The target is a DinI family protein from Photobacterium.

Target sequence: MRIELMLNKLNLSDVHFSKIDDEFNRRVLMNWPDANIRVRLGGGNNLTVLGGFADDKERVETLLQDMFDEADDWLYNDHDMY

Starting antibody Fv, with VH and VL each numbered sequentially: VH: QVQLQESGPGLVKPSETLSLTCTVSGFAAFLSDLHWVRQAPGKGLEWLGVIDPFDKTNYNTPFTSRLTISVDTSKNQFSLKLSSVTAADTAVYYCARDARRTILHWGQGTLVTVSS VL: EIVLTQSPDFQSVTPKEKVTITCRASQSVGTNLHWYQQKPDQSPKLLIKHATTLLSGIPSRFSGSGSGTDFTLTINSLEAEDAATYYCQQNNALPFTFGQGTKLEIK

The two are predicted to dock like this:
Amino acid sequence: MRIELMLNKLNLSDVHFSKIDDEFNRRVLMNWPDANIRVRLGGGNNLTVLGGFADDKERVETLLQDMFDEADDWLYNDHDMY
Amino acid sequence: QVQLQESGPGLVKPSETLSLTCTVSGFAAFLSDLHWVRQAPGKGLEWLGVIDPFDKTNYNTPFTSRLTISVDTSKNQFSLKLSSVTAADTAVYYCARDARRTILHWGQGTLVTVSS
Amino acid sequence: EIVLTQSPDFQSVTPKEKVTITCRASQSVGTNLHWYQQKPDQSPKLLIKHATTLLSGIPSRFSGSGSGTDFTLTINSLEAEDAATYYCQQNNALPFTFGQGTKLEIK
Repeated sequence: MRIELMLNKLNLSDVHFSKIDDEFNRRVLMNWPDANIRVRLGGGNNLTVLGGFADDKERVETLLQDMFDEADDWLYNDHDMY
Repeated sequence: QVQLQESGPGLVKPSETLSLTCTVSGFAAFLSDLHWVRQAPGKGLEWLGVIDPFDKTNYNTPFTSRLTISVDTSKNQFSLKLSSVTAADTAVYYCARDARRTILHWGQGTLVTVSS
Repeated sequence: EIVLTQSPDFQSVTPKEKVTITCRASQSVGTNLHWYQQKPDQSPKLLIKHATTLLSGIPSRFSGSGSGTDFTLTINSLEAEDAATYYCQQNNALPFTFGQGTKLEIK
């Protein structure tokens, strides 16, 4: 299964991008240990899922929604300026 | 420190478009589920809609044809546009951030009056 | 759409007494039922999330119970500062909905 997460490059610090890359990899690899994962910057937020089972895109979408819903635990928890 | 602040015109004429902006700090708007809620004077809270990080919107049923919620990532803002307003749209409008599966952080609210 | 019906609409209460507010959902919301307090001219404030979980900084006299369709907010010893309007809210299904509110006043 190949997964690409594109994030909007506007107002996203290098520190926050790195944290998102790490956390997304961590959560995805817990469920799909052999997934090929790429997180990159672009013109908006987009998720692409290729291969895997028929419902895997929906499962990855749910994982990503949960990840951002919990952002105060892993993205904003080190006293970064906003 | 998470903060949300509504801004926009306090007076809107009937049939025109109500337009509000929520400016946020302490979190990235484009990575959050963001809500608009309103409260008519002396009345209860009414959920208007939500936008998610992928620009997917869900609007309360009475507003599906009139409401637009959008995010301006460069300004760390999100907005509400409500078209074809009437006196029934007079209310205090709140923006809010969803966190940990609850509507947790609220702006202070802004009164919008629809009057000729 | 899930309709939340609160009871009572209004209650005048003596300080130190126990107050019970109910919220009934038109269909099951599991534990996805939350309680807000709103004082005059203020934004709503989350008191209890997921039916029973008290938020940090909320006095322990507040508690929540219930699941499915029947939920209760309890104030075990009412303080004067608890005079406010209380709302239940569900996020189990879109559209999200609020109860009509319960206004508490001090006798």

All structures are computed, and every binding outcome is inferred from them rather than measured.

## Step 1: VH A99V

The substitution VH A99V, in CDR-H3, ranks worse than the starting design, which remains the parent. The alanine only grazes target D69, and the variant cannot be placed on the target with confidence. A β-branched side chain may suit this part of the loop poorly, but no modelled contacts confirm this.

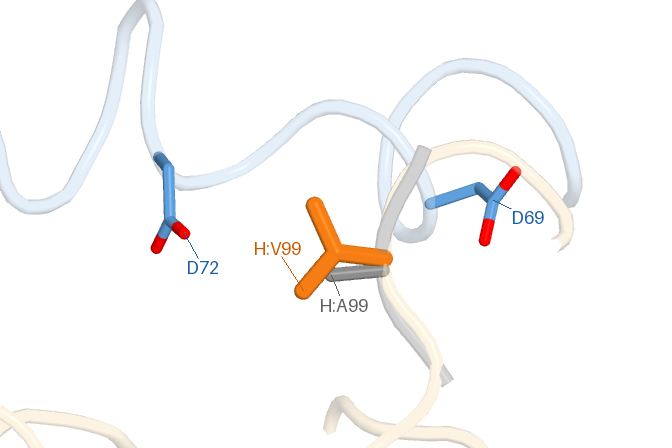
VH A99V near target D69 and D72, with the old side chain in gray, the new one in orange and target residues in blue. Here and below, any dashes link polar atoms that lie close in one sampled model; the text goes by what most predictions agree on, which may be fewer bonds.

## Step 2: VH R101N

VH R101N is predicted to impair binding severely and is dropped. In the parent, this CDR-H3 arginine forms a salt bridge with target D66 and a backbone hydrogen bond with target D69, both helical residues. The variant has no reliable pose. Losing a positive charge beside this acidic surface may be costly in this parent, although an effect of asparagine on loop shape is also possible.

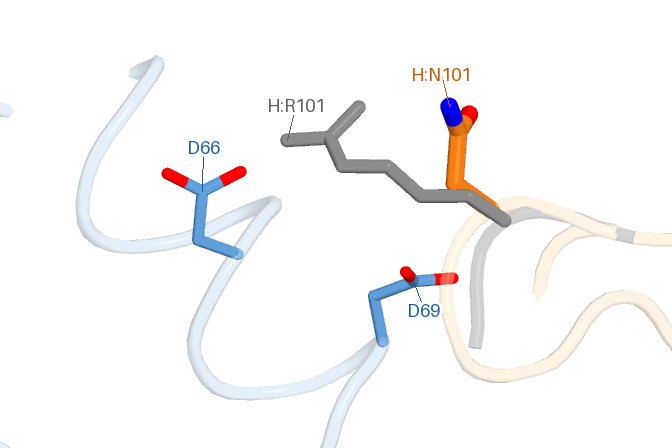
VH R101N with target D66 and D69.

## Step 3: VH R97V

VH R97V gives a poorer predicted binder, so the parent stays. The arginine, at the base of CDR-H3, pairs with the carboxylate of target D72. Valine is short and nonpolar and cannot make that salt bridge. This plausibly explains the decline, although the variant's binding geometry is uncertain.

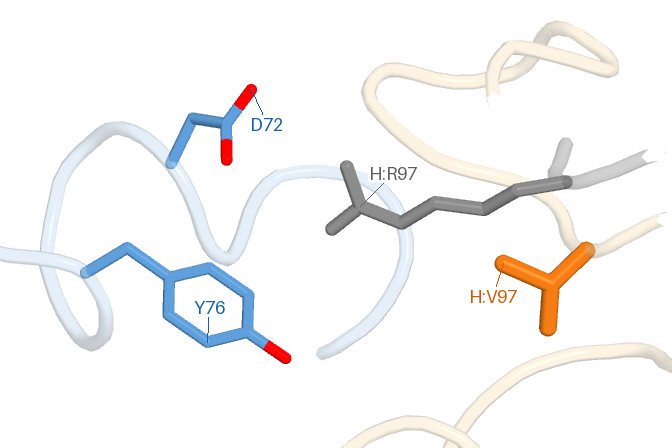
VH R97V beside target D72 and Y76.

## Step 4: VH F27W

Predicted binding is reduced by VH F27W, in CDR-H1, and phenylalanine is retained. Its ring rests against target Y76 in the parent, whereas the tryptophan variant has no dependable placement. The larger indole may not fit the space that the phenyl ring occupies.

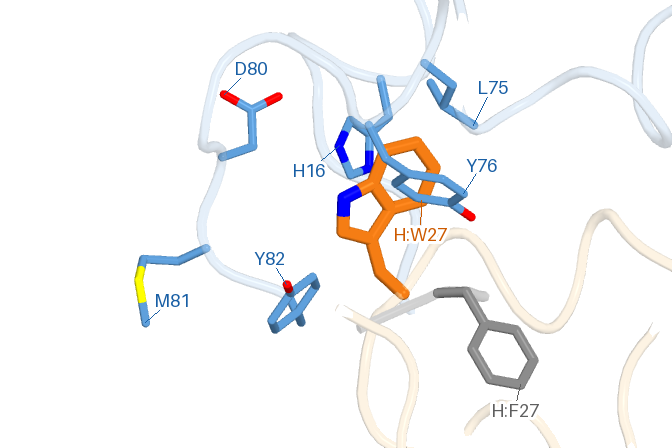
VH F27W laid onto the parent's pose, with target H16, L75, Y76, D80, M81 and Y82.

## Step 5: VH G26M

VH G26M ranks worse than the parent and is not kept. This CDR-H1 glycine makes only glancing contact with target Y76 and Y82, and the modelled complex of the variant is too uncertain to interpret. Methionine could crowd the interface edge or restrict a backbone conformation that glycine allows.

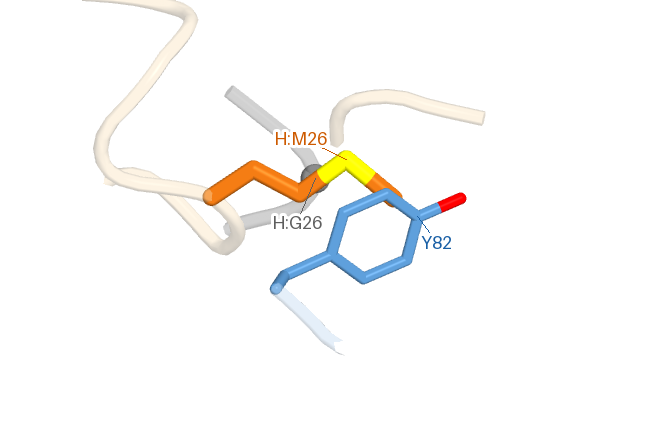
VH G26M superimposed on the parent's pose, with target Y82.

## Step 6: VH D98Q

VH D98Q is predicted to strengthen binding greatly, and the variant becomes the parent. The CDR-H3 aspartate places a negative charge close to target D69. Glutamine instead presents a neutral amide and forms a hydrogen bond with that same residue. The gain probably comes from exchanging repulsion for a favorable polar contact, although this step does not separate charge removal from the new bond.

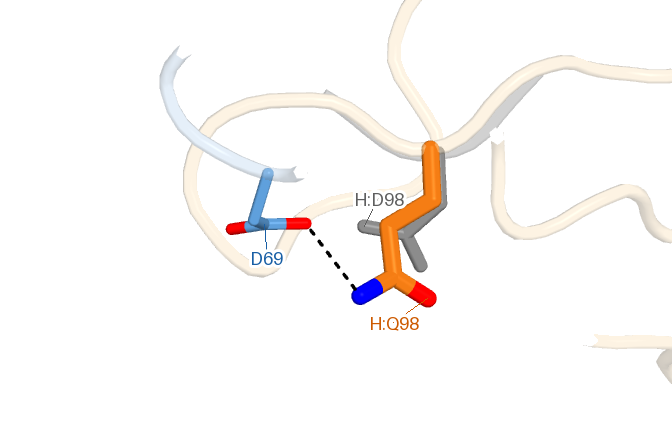
VH D98Q with target D69.

## Step 7: VH A99N

Predicted binding is essentially unchanged by VH A99N, and the parent keeps alanine. Where alanine lightly brushes target D69 and D72, asparagine forms a hydrogen bond with D72. Nearby, VH R100 gains packing and a salt bridge with target E70. These additions bring no clear benefit, perhaps because the polar groups give up comparable interactions with water.

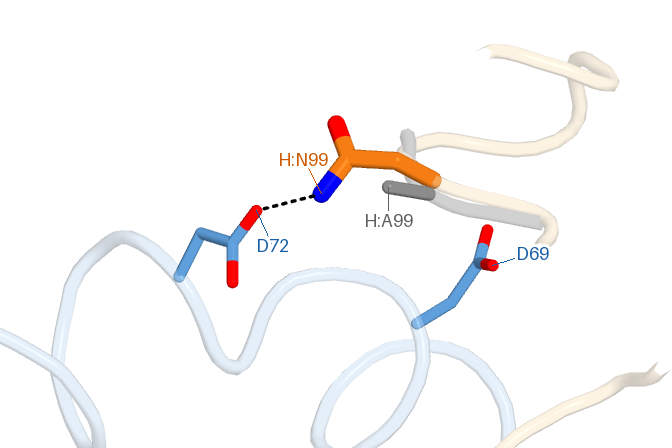
VH A99N near target D69 and D72.

## Step 8: VH F30G

VH F30G yields a better predicted binder and is carried forward. The CDR-H1 phenylalanine lies against target N8, L12 and N45 and makes a backbone hydrogen bond with N45. Glycine keeps only the hydrogen bond, so the contacts alone do not explain the improvement. The ring may fit this partly polar patch awkwardly, or glycine may let the loop settle with less strain.

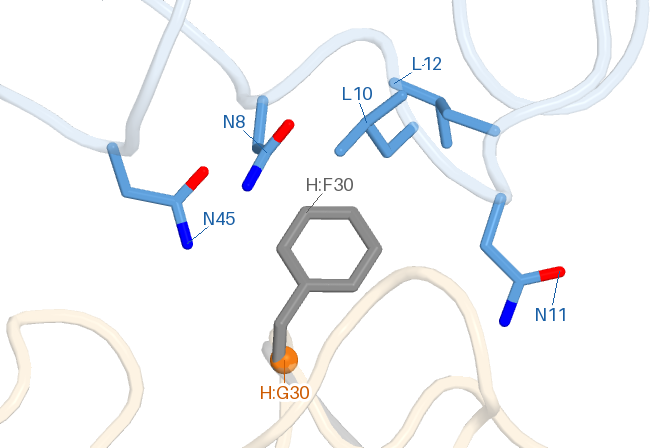
VH F30G with target N8, L10, N11, L12 and N45.

## Step 9: VH R101K

VH R101K ranks about level with the parent and is not adopted. Lysine preserves both the salt bridge with target D66 and the backbone hydrogen bond with target D69. Neither contact appears to depend on the particular shape of arginine's guanidinium group.

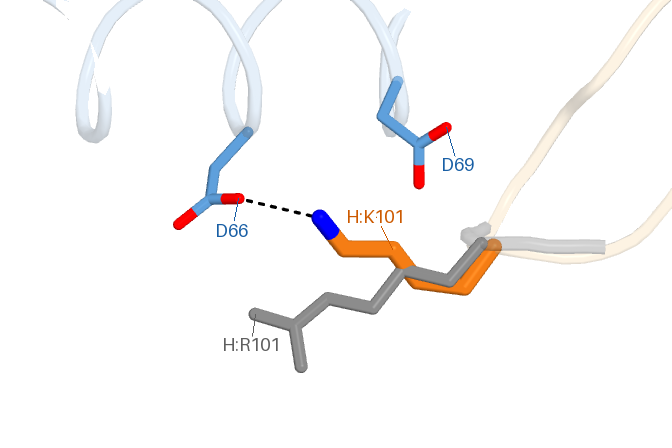
VH R101K beside target D66 and D69.

## Step 10: VL F96L

VL F96L, in CDR-L3, leaves predicted binding about the same, and the parent stands. Neither phenylalanine nor leucine makes a consistent contact with the target. A neutral result is reasonable for an exchange of hydrophobic residues away from the contact surface, which VH supplies.

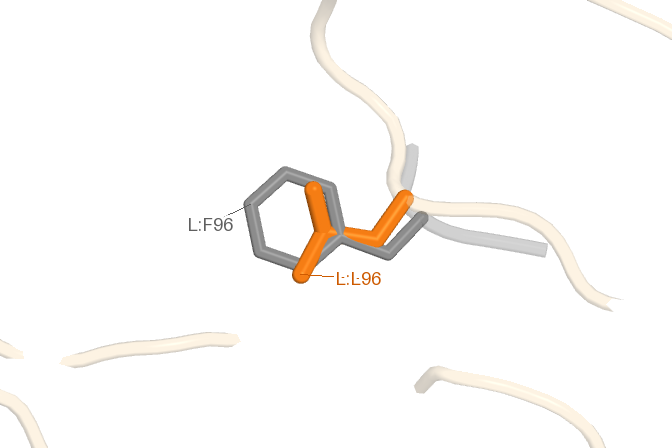
VL F96L, with no target residue close enough to be drawn.

## Step 11: VH A28I

VH A28I is predicted to improve binding and enters the parent. Alanine at this CDR-H1 position contributes a backbone hydrogen bond with target Y76. Isoleucine retains that bond and adds packing against target H16 and Y76. Its larger aliphatic side chain probably covers ring surfaces that a methyl group cannot reach.

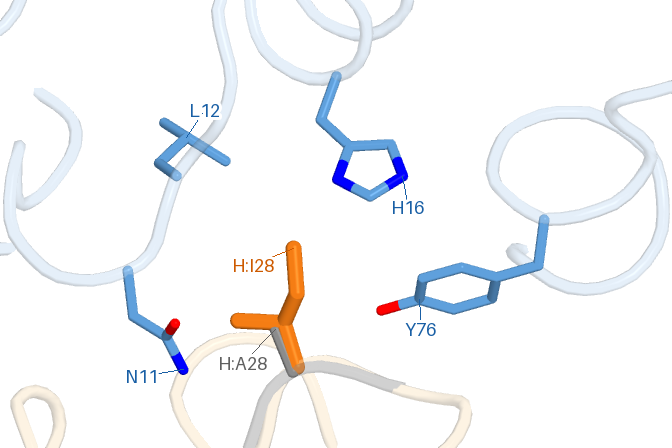
VH A28I with target N11, L12, H16 and Y76.

## Step 12: VH I28W

VH I28W is predicted to weaken binding, so isoleucine stays. Tryptophan keeps the contacts of isoleucine, reaches target N11 and L12, and adds a hydrogen bond with target H16. Elsewhere, however, VH P53 loses its packing with target F68, VH T73 leaves target L10, and VH N76 loses its hydrogen bond with target N11. The bulky indole seems to gain local contacts by shifting the rest of the interface.

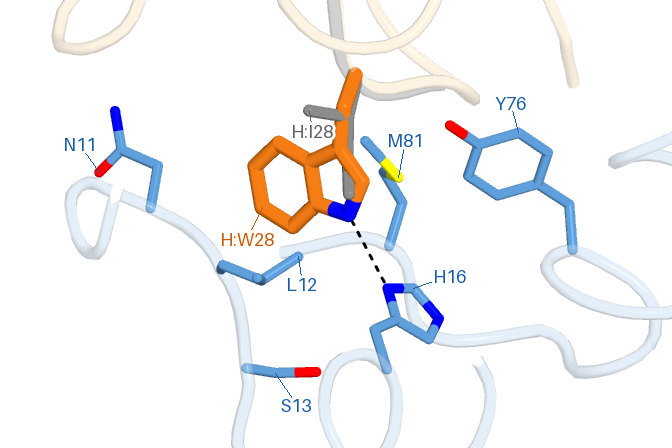
VH I28W among target N11, L12, S13, H16, Y76 and M81.

## Step 13: VH F54H

VH F54H ranks far worse than the parent and is discarded. The CDR-H2 phenylalanine sits against target N45, N46 and L64, where loop, strand and helix residues meet. Histidine touches only N45, and the adjacent VH P53 loses contact with target F68. The smaller, more polar imidazole is probably a poor replacement for a hydrophobic ring that reaches the leucine.

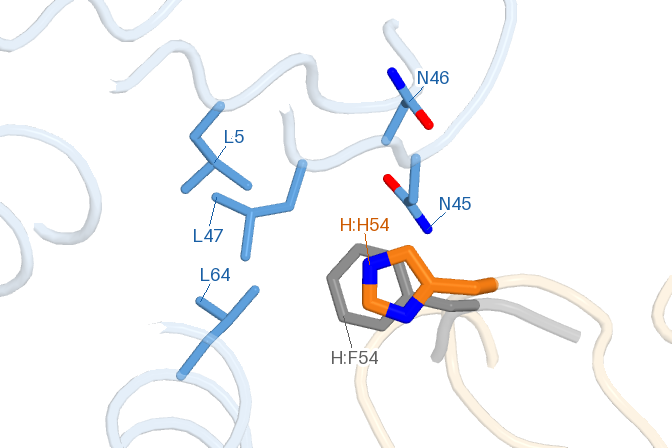
VH F54H with target L5, N45, N46, L47 and L64.

## Step 14: VH P53L

With VH P53L, predicted binding is about unchanged, and proline is retained. Both residues make a backbone hydrogen bond with target N45 and lie against target F68. Leucine also reaches target L64, while VH F54 gains contact with target L47. The site accommodates the larger side chain, but the contacts do not show why the extra packing brings no advantage.

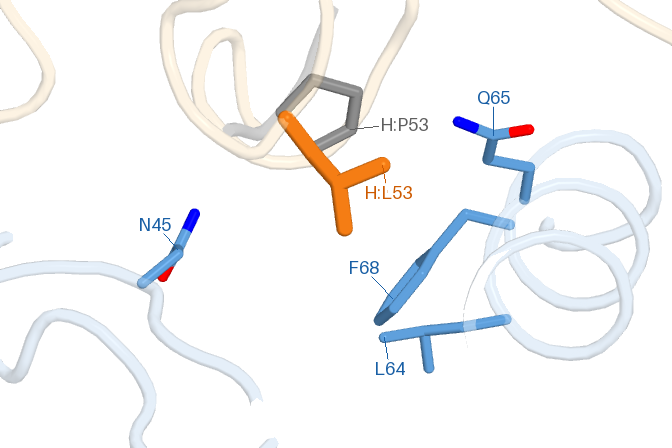
VH P53L near target N45, L64, Q65 and F68.

## Step 15: VH R101P

VH R101P ranks about the same as the parent and is not carried forward. Proline gives up the salt bridge with target D66 and the backbone hydrogen bond with target D69, making no persistent contact itself. VH P53 also loses target F68. In possible compensation, VH D33 gains a hydrogen bond with target Q65, VH F54 meets target L47, and VH R100 packs against target E70.

A positive charge at VH 101 is therefore dispensable in this parent. The contrast with step 2 could reflect proline's constraint on the loop, or the intervening substitutions, including removal of the negative charge at VH 98.

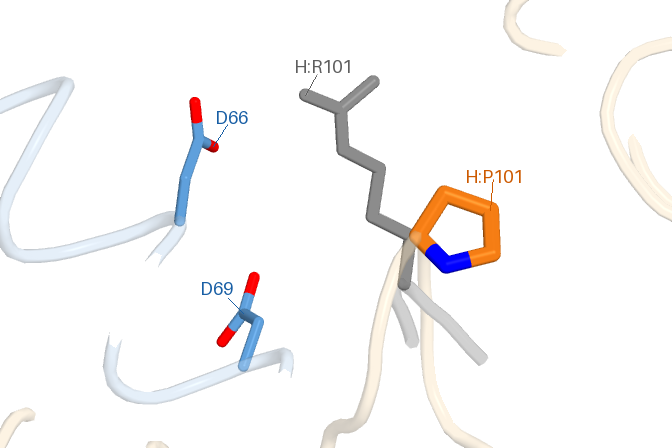
VH R101P with target D66 and D69.

## Final design and target preferences

The best design overall is the parent established in step 11. It carries VH A28I, F30G and D98Q, ranks far better than the starting design, and has a confidently predicted interface.

Final sequence: VH: QVQLQESGPGLVKPSETLSLTCTVSGFIAGLSDLHWVRQAPGKGLEWLGVIDPFDKTNYNTPFTSRLTISVDTSKNQFSLKLSSVTAADTAVYYCARQARRTILHWGQGTLVTVSS VL: EIVLTQSPDFQSVTPKEKVTITCRASQSVGTNLHWYQQKPDQSPKLLIKHATTLLSGIPSRFSGSGSGTDFTLTINSLEAEDAATYYCQQNNALPFTFGQGTKLEIK

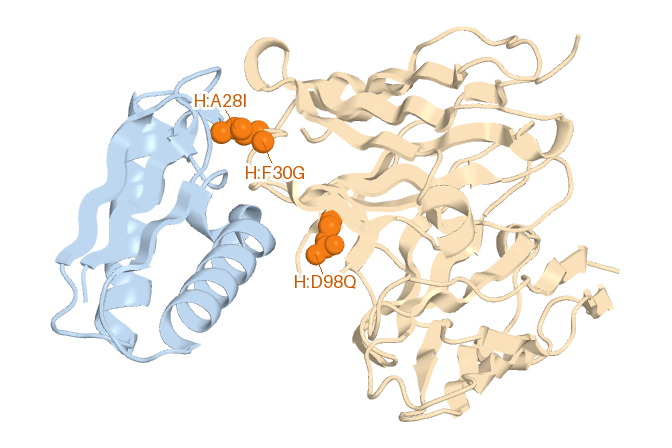
The whole final complex, with the target in pale blue, the binder in pale orange and the substituted positions VH 28, 30 and 98 as orange spheres.

The predictions favor a binder that meets the target's acidic helical surface with a basic or neutral polar CDR-H3. VH R97 pairs with target D72, and VH Q98 forms a hydrogen bond with target D69. VH R100, which is never varied, pairs with target D73 and makes backbone hydrogen bonds with D69. VH R101 pairs with target D66, but lysine and proline each rank comparably in the later parents.

In the other VH loops, the predictions favor hydrophobic side chains of well-matched size: phenylalanine at VH 27 against target Y76, isoleucine at VH 28 against target H16 and Y76, and especially phenylalanine at VH 54 against target N45, N46 and L64. Glycine is preferred to phenylalanine at VH 30, and VH 53 accepts proline or leucine. VH L31 against target F68, and framework residues VH T73 and N76 at target L10 and N11, complete the modelled interface, although their preferences are untested.

The predictions disfavor aspartate at VH 98, histidine at VH 54, valine at VH 97, methionine at VH 26 and tryptophan at VH 27 or 28. Valine at VH 99 and asparagine at VH 101 also fare poorly, at least in the starting design. Added contacts alone do not ensure better predicted binding, particularly when they come at the expense of contacts elsewhere.